# Variants of a nanobody against a mycothiol-dependent maleylpyruvate isomerase domain protein

The starting design was a nanobody lying across the helices and loops of its target, an actinomycete protein containing a mycothiol-dependent maleylpyruvate isomerase metal-binding domain.

Target: MSVARDERKALVDLMTELGPDAPTLCGTWTNRDLAAHLAIRERRPDTAPGILLKPFAKWSEKVQDDYAHKAWGELLELVRTPPFWIQPLDSYINTTEYFVHHEDVRRAQADWEPRPYDGKREHVLWKFLPFTARMTYRSSPVGVTLVRPDGAHIVAKPGANGVVITGEVAELVMLAFGRDQARVEYSGDADAVERVRSLNRSV

Starting design: EVQLVESGGGLVQPGRSLTLSCAASGFTLWPGNPGWYRQAPGKQRELVAAIDGGRIQYADSVKGRFTISRDNAKNSIYLQMNSLRPEDTALYYCAAYYYILSRGYWGQGTQVTVSS

Modelled complex:
Amino acid sequence: MSVARDERKALVDLMTELGPDAPTLCGTWTNRDLAAHLAIRERRPDTAPGILLKPFAKWSEKVQDDYAHKAWGELLELVRTPPFWIQPLDSYINTTEYFVHHEDVRRAQADWEPRPYDGKREHVLWKFLPFTARMTYRSSPVGVTLVRPDGAHIVAKPGANGVVITGEVAELVMLAFGRDQARVEYSGDADAVERVRSLNRSV
Amino acid sequence: EVQLVESGGGLVQPGRSLTLSCAASGFTLWPGNPGWYRQAPGKQRELVAAIDGGRIQYADSVKGRFTISRDNAKNSIYLQMNSLRPEDTALYYCAAYYYILSRGYWGQGTQVTVSS
């Protein structure tokens, strides 16, 4: 069973347990909003033009409102059972998406703890991390290098005398997606570290 | 270019009011879940107020004093801040999240300082 399918199932099970009103790390989104996001992402890509183009914004709003008001069980089933054309993508591409959002739900709970090491999950997350990291740290004024415990690294932003961020792959991924709750260590010049910690990840 | 630009920050005395504005360019704000966040020195960033369709959320510390609103025609949201206190001093950010996207858009922030 793929890492993405495992994360999807675990996320849906957790959202089922916690209910639609539980918080997440995604801004102000509750589990209901997150489930709507996951379902829309896979089933309603026709909502994307409304973000950039005003003539389509009403359509996007209509679809989003429709999904946000679905019965909770119906919404969870839409997430649990992806369209058949998505299922091949669940072998790799969806791993980061479902991992990060699974953690968004988990880490919003007061007593959350890091999950046990999982070599298969860590491998897939590490494989895709360079793409996200290069985008996220693009605007950094200094170099940024991500290092995992065994010493393997990714250069997220080239630059001399840069910042090194060390942590488990899971934490490096969560940090790259803008989740400040990530458990990492920063090293480098104090001013450089502060600039990297303060980055606006909207770019 | 996709941008969120905050304005309206400044230095004010306790008990006074300010209105913050956030204008979006390069994308349409109103299908998103737009909101205001703040970060005080040495503290974690926190939600202040957000709009999600017909629902509005406020942090407990600002309920009754702050009001969020939007103007879809101007592609903007606003934060009316009344009865300001020194503990409201922070860098205020505008942000928006869309259901189709896995990450939100954030502005650069505008400083609000409340002091005698």

Numbering runs sequentially along each chain. The binder's CDR3 placed Y99 among target W29, D33, A36, H37, I40, Q64 and A68, with a hydrogen bond to D33. CDR1 lay along target I51 and A57, while R55 of CDR2 formed a salt bridge with the same D33.

Nothing was measured: the structures were predicted, and every effect on binding was judged from the prediction model's rating of the interface. Each variant was made from, and compared with, the best design so far, the incumbent.

## I100L and R103S

Combining I100L and R103S in CDR3 left the score about level. Leucine kept target A48 and I51 but lost I40 and R41. Serine replaced a loosely engaged arginine and hydrogen-bonded to target R179, perhaps offsetting that loss. The starting design remained the incumbent.

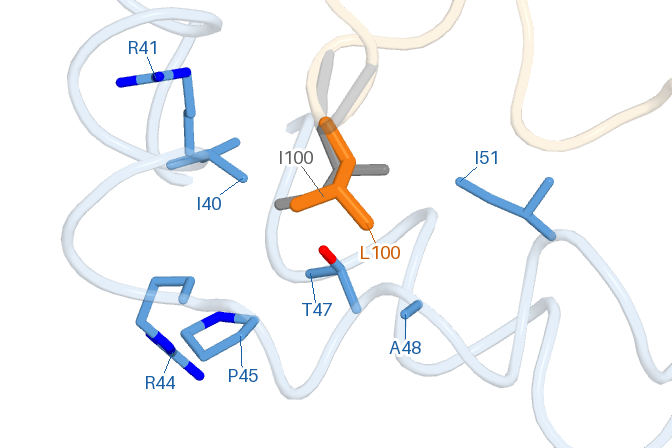
I100L beside target I40, R41, A48 and I51, with the old side chain gray, the new one orange and target residues blue. These views use one predicted model apiece and draw its polar contacts as dashes; the text follows the consensus of the predictions, so the two can differ.

## Q57I and S102N

Q57I in CDR2 with S102N in CDR3 came out far behind in the prediction. The glutamine had only grazed target T28, and the serine target H37, E97 and H101. The variant could not be placed reliably, leaving the cause unclear.

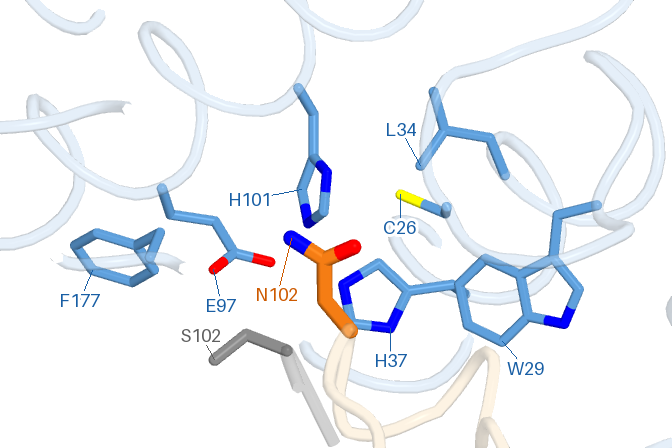
S102N near target H37, E97 and H101, with the variant laid onto the earlier pose.

## W30H and G104Y

The variant carrying W30H and G104Y was far inferior by the score. The CDR1 tryptophan had rested against target A57 and K58, while the CDR3 glycine skimmed target S202. No dependable pose emerged, and neither change could be singled out.

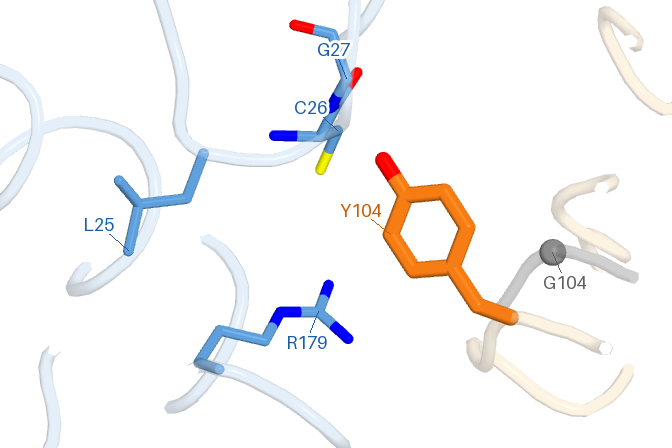
G104Y with target L25, C26, G27 and R179.

## Y99S and R103L

With Y99S and R103L in CDR3, the modelled interface deteriorated sharply. The binder's placement became uncertain. Serine could hardly fill the tyrosine's site around target W29, H37 and I40, whereas the arginine had made only marginal contacts. That made Y99S the likelier cause, though it was not isolated.

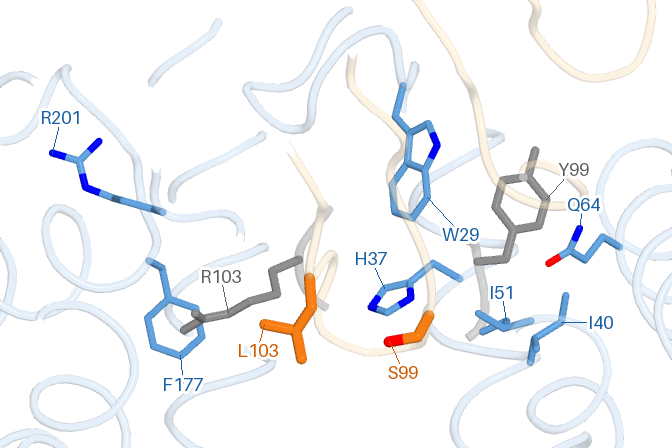
Y99S and R103L laid onto the earlier pose, with target W29, H37, I40 and F177.

## S102Y

S102Y alone was expected to hurt binding. The CDR3 serine had sat lightly against target H37, E97 and H101, and with tyrosine the model found no convincing pose. The site may have lacked room for a ring.

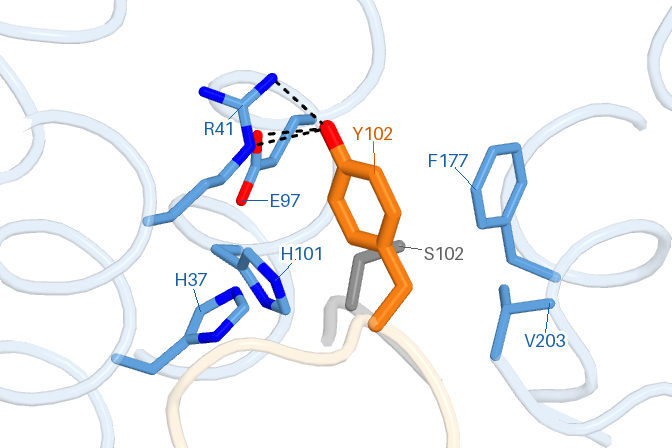
S102Y beside target H37, E97, H101 and F177.

## R55K and L101V

Together, R55K and L101V came out behind in the prediction. Lysine preserved the CDR2 charge but lost the salt bridge to target D33. In CDR3, the shorter valine kept the backbone hydrogen bond to target H37 but gave up target I51. Either loss could have mattered.

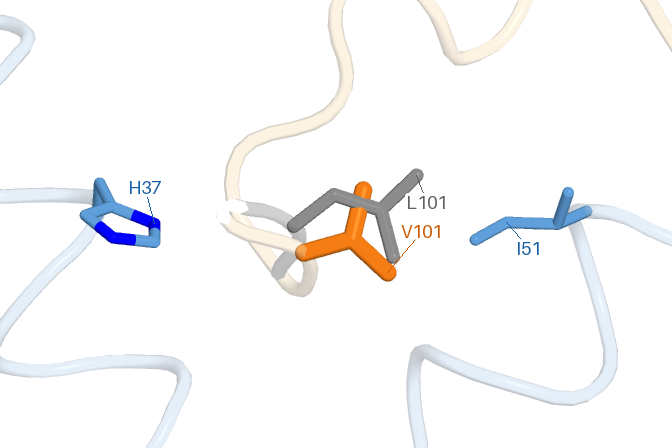
L101V with target H37 and I51.

## G53N and R103L

The modelled interface improved with G53N and R103L, and this variant became the incumbent. Leucine settled against target F177 and V203, nonpolar residues the arginine had only brushed. In CDR2, asparagine just reached target D33, D65 and A68, where glycine had made no lasting contact. The hydrophobic packing seemed the likelier benefit, but the pair did not separate the effects.

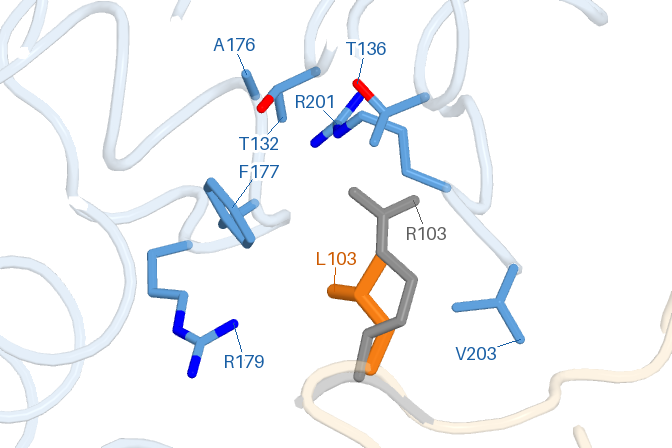
R103L among target T136, F177, R201 and V203.

## T28I

T28I in the binder's CDR1 was superior by the score and was carried forward. Threonine's side-chain hydrogen bonds to the backbone of target G50 and I51 disappeared, but the main-chain bond to I51 survived. Isoleucine kept target K54 and A57 and added packing against I51, L52 and L53. Covering this greasy stretch was apparently worth more than the hydroxyl.

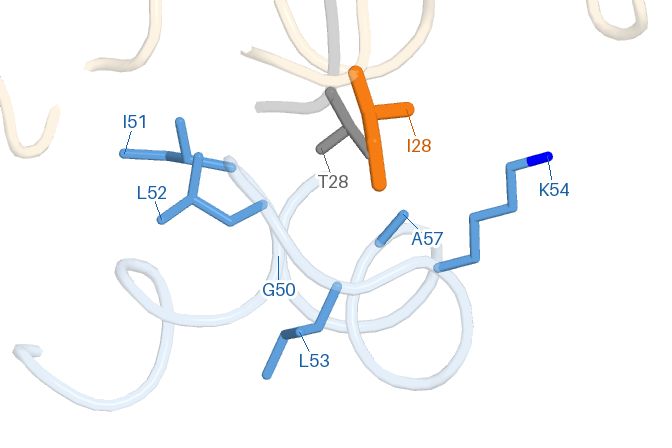
Binder T28I against target I51, L52, L53, K54 and A57.

## G54R and Y97F

G54R with Y97F came out far ahead in the prediction, giving a new incumbent. The CDR2 glycine had scarcely met target E61; arginine formed a salt bridge with target D33 and lay against A68 and H69. In CDR3, phenylalanine touched target W29 less than tyrosine had. The pose shifted, with binder N33 gaining a hydrogen bond to target T28 and framework R45 engaging target D180 and N200. The arginine offered the readier explanation, although neither change was made alone.

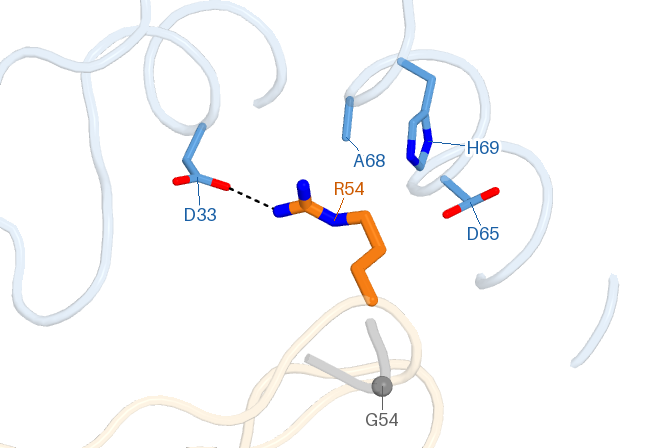
G54R with target D33, A68 and H69, the old binder laid onto the new pose.

## R55E

R55E was expected to hurt binding badly. The CDR2 salt bridge to target D33 vanished, and glutamate found no stable partner. Binder D52 also ended up near that aspartate, so the loop probably suffered repulsion as well as lost attraction.

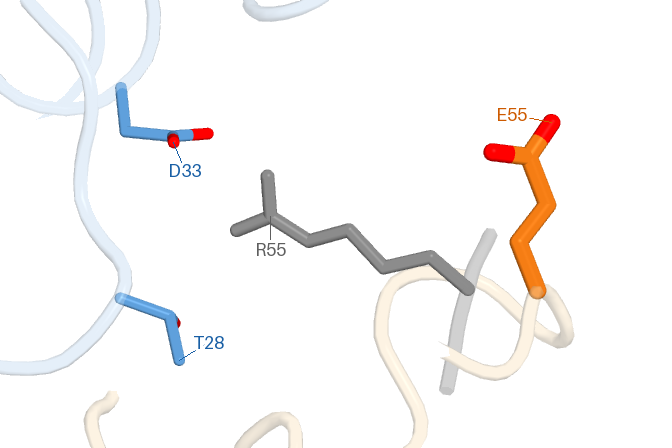
R55E near target T28 and D33.

## A50Q

By the score, A50Q in CDR2 was greatly inferior. Alanine had lightly touched target T28, and glutamine held no consistent contact. Binder N33 lost its bond to target T28, and binder R45 its links to target D180 and N200, suggesting that the added bulk disturbed the nanobody's seating.

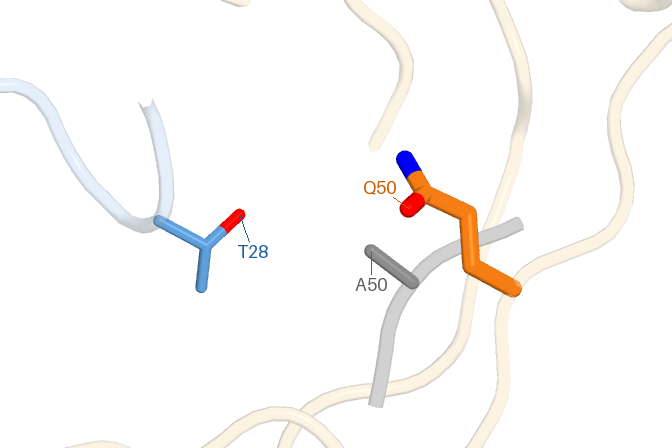
A50Q beside target T28.

## W30E and L103R

The modelled interface deteriorated when W30E accompanied the reversion L103R. Tryptophan had covered target A57, K58 and E61; glutamate paired with K58 but sat near the like-charged E61. Arginine exchanged leucine's contacts with target S202 and V203 for T136 and F177, and neighbouring binder G104 lost its backbone bonds to the target's tail. This variant alone could not apportion the cost.

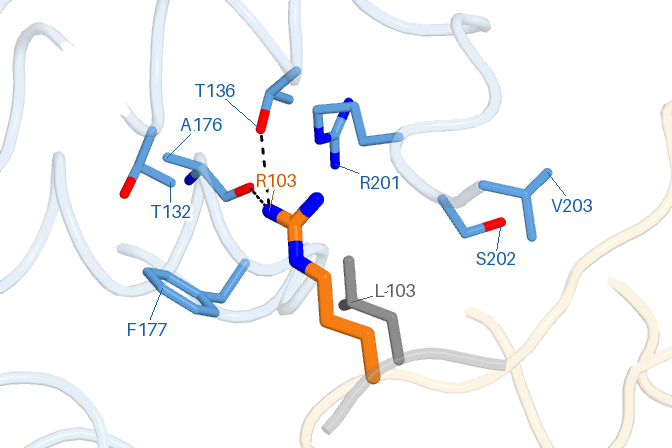
L103R with target T136, F177, S202 and V203.

## Y99V

Y99V fell far behind in the prediction. Valine retained the backbone hydrogen bonds to target H37 and Q64, but lost the bond to D33 and the packing against W29, D33, A36 and A68. It was presumably too short to span the site.

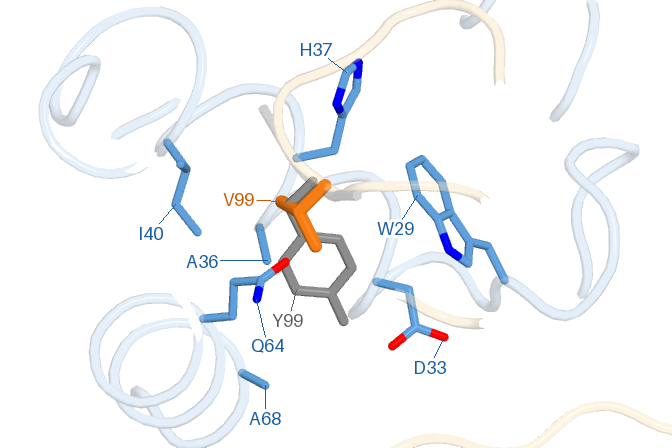
Y99V among target W29, D33, H37, I40 and Q64.

## N33R and S102T

Pairing N33R in CDR1 with S102T in CDR3 was expected to hurt considerably. Each removed a hydrogen bond: asparagine's to target T28, and the one serine now made to target E97. Arginine found no steady partner, threonine made only glancing contacts, and the pose moved. Either change could have been responsible.

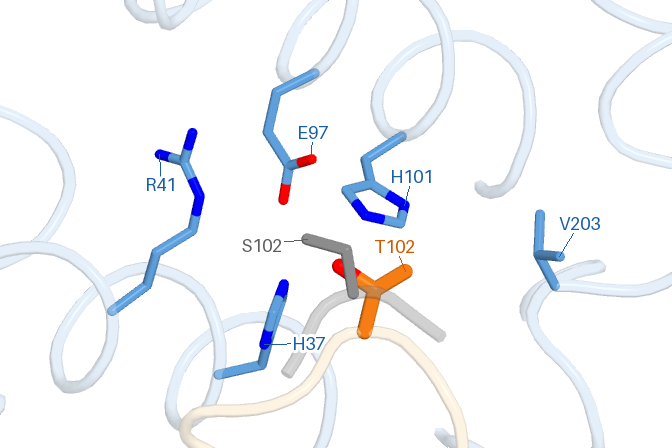
S102T near target H37, E97, H101 and V203.

## Y99F and Y105L

Y99F with Y105L proved far inferior by the score. Phenylalanine preserved most of the ring's contacts but, lacking the hydroxyl, lost the hydrogen bond to target D33, along with contact with A68. Further along CDR3, leucine lost target I51 and hardly reached V203. The hydroxyl may have mattered, but its contribution was not isolated.

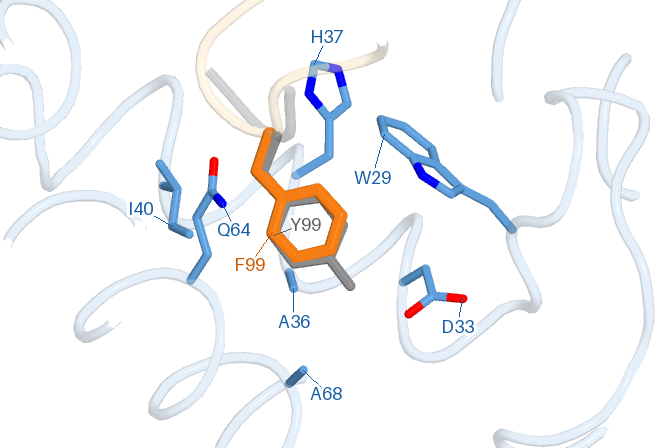
Y99F with target W29, D33, H37 and A68.

## R54G and S102R

Under R54G and S102R, the modelled interface deteriorated severely. Returning to glycine removed the salt bridge to target D33 and the contacts with A68 and H69. The new CDR3 arginine replaced serine's hydrogen bond to target E97 with a salt bridge, which either failed to compensate or came with its own steric cost.

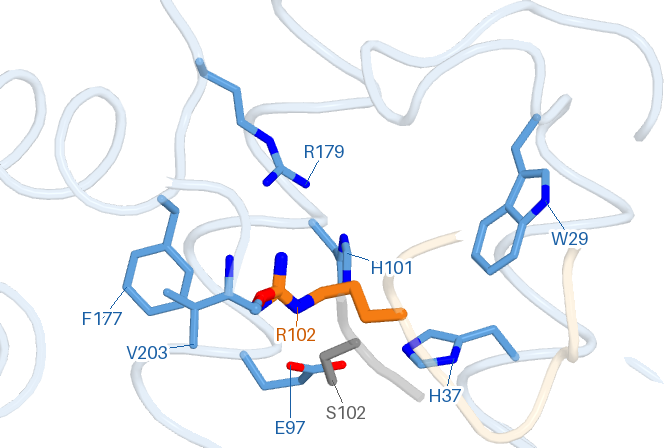
S102R among target H37, E97, H101 and F177.

## W30E

On its own, W30E came out about even in the prediction and was not kept. The salt bridge to target K58 plausibly balanced the lost aromatic packing and the proximity of target E61. By inference, L103R had been the main liability when the two were combined.

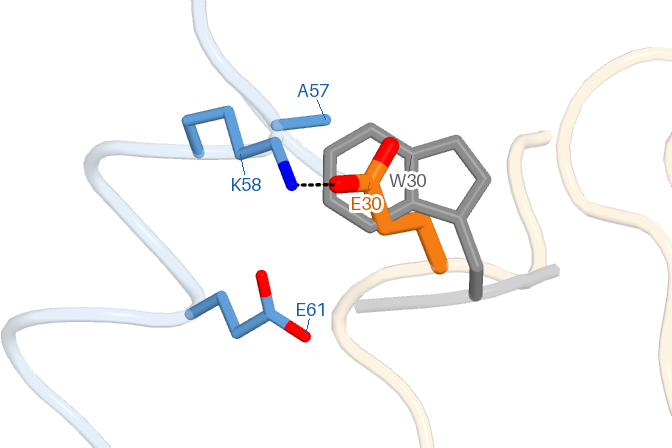
W30E beside target A57, K58 and E61.

## S102L

S102L was expected to hurt greatly. Leucine leaned against target E97 and F177 but could not supply serine's hydrogen bond to E97, and binder N33 and R45 lost polar contacts elsewhere. A bulky nonpolar group probably fitted poorly beside that carboxylate.

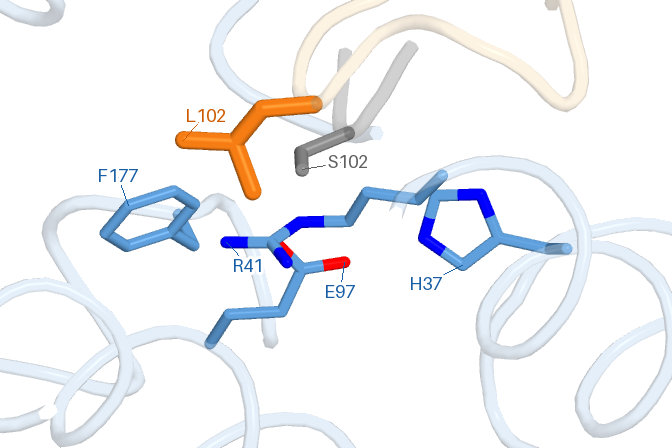
S102L with target H37, R41, E97 and F177.

## The final design and what the target favors

The best design carried T28I, G53N, G54R, Y97F and R103L. It was far superior to the start by the score, and its interface was predicted with confidence.

Final design: EVQLVESGGGLVQPGRSLTLSCAASGFILWPGNPGWYRQAPGKQRELVAAIDNRRIQYADSVKGRFTISRDNAKNSIYLQMNSLRPEDTALYYCAAFYYILSLGYWGQGTQVTVSS

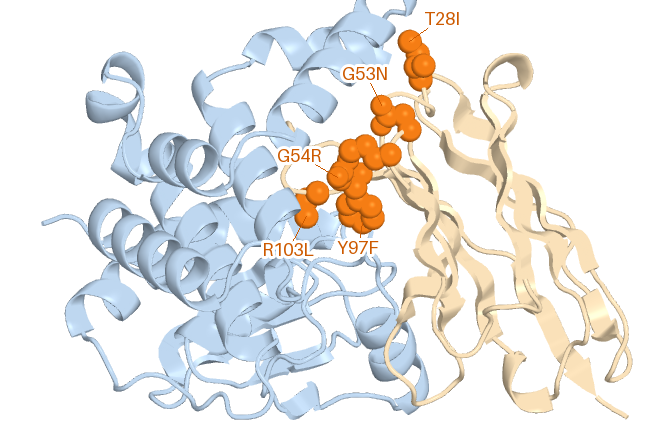
The final complex, with the target pale blue, the binder pale orange and side chains differing from the start as orange spheres.

The predictions favored a binder organized around target D33, with tyrosine at binder position 99 supplying both a ring and a hydrogen bond, and arginines at 54 and 55 supplying salt bridges. They also favored hydrophobic side chains at binder positions 28 and probably 103, meeting the target's I51 to L53 stretch and its tail respectively. Binder position 102 did best as a small serine bonded to target E97, while position 30 accepted either tryptophan or glutamate.

On the binder, the predictions argued against an acid at 55, a short side chain at 99, and added bulk at 50 or 102, even where the original residue seemed to make little contact.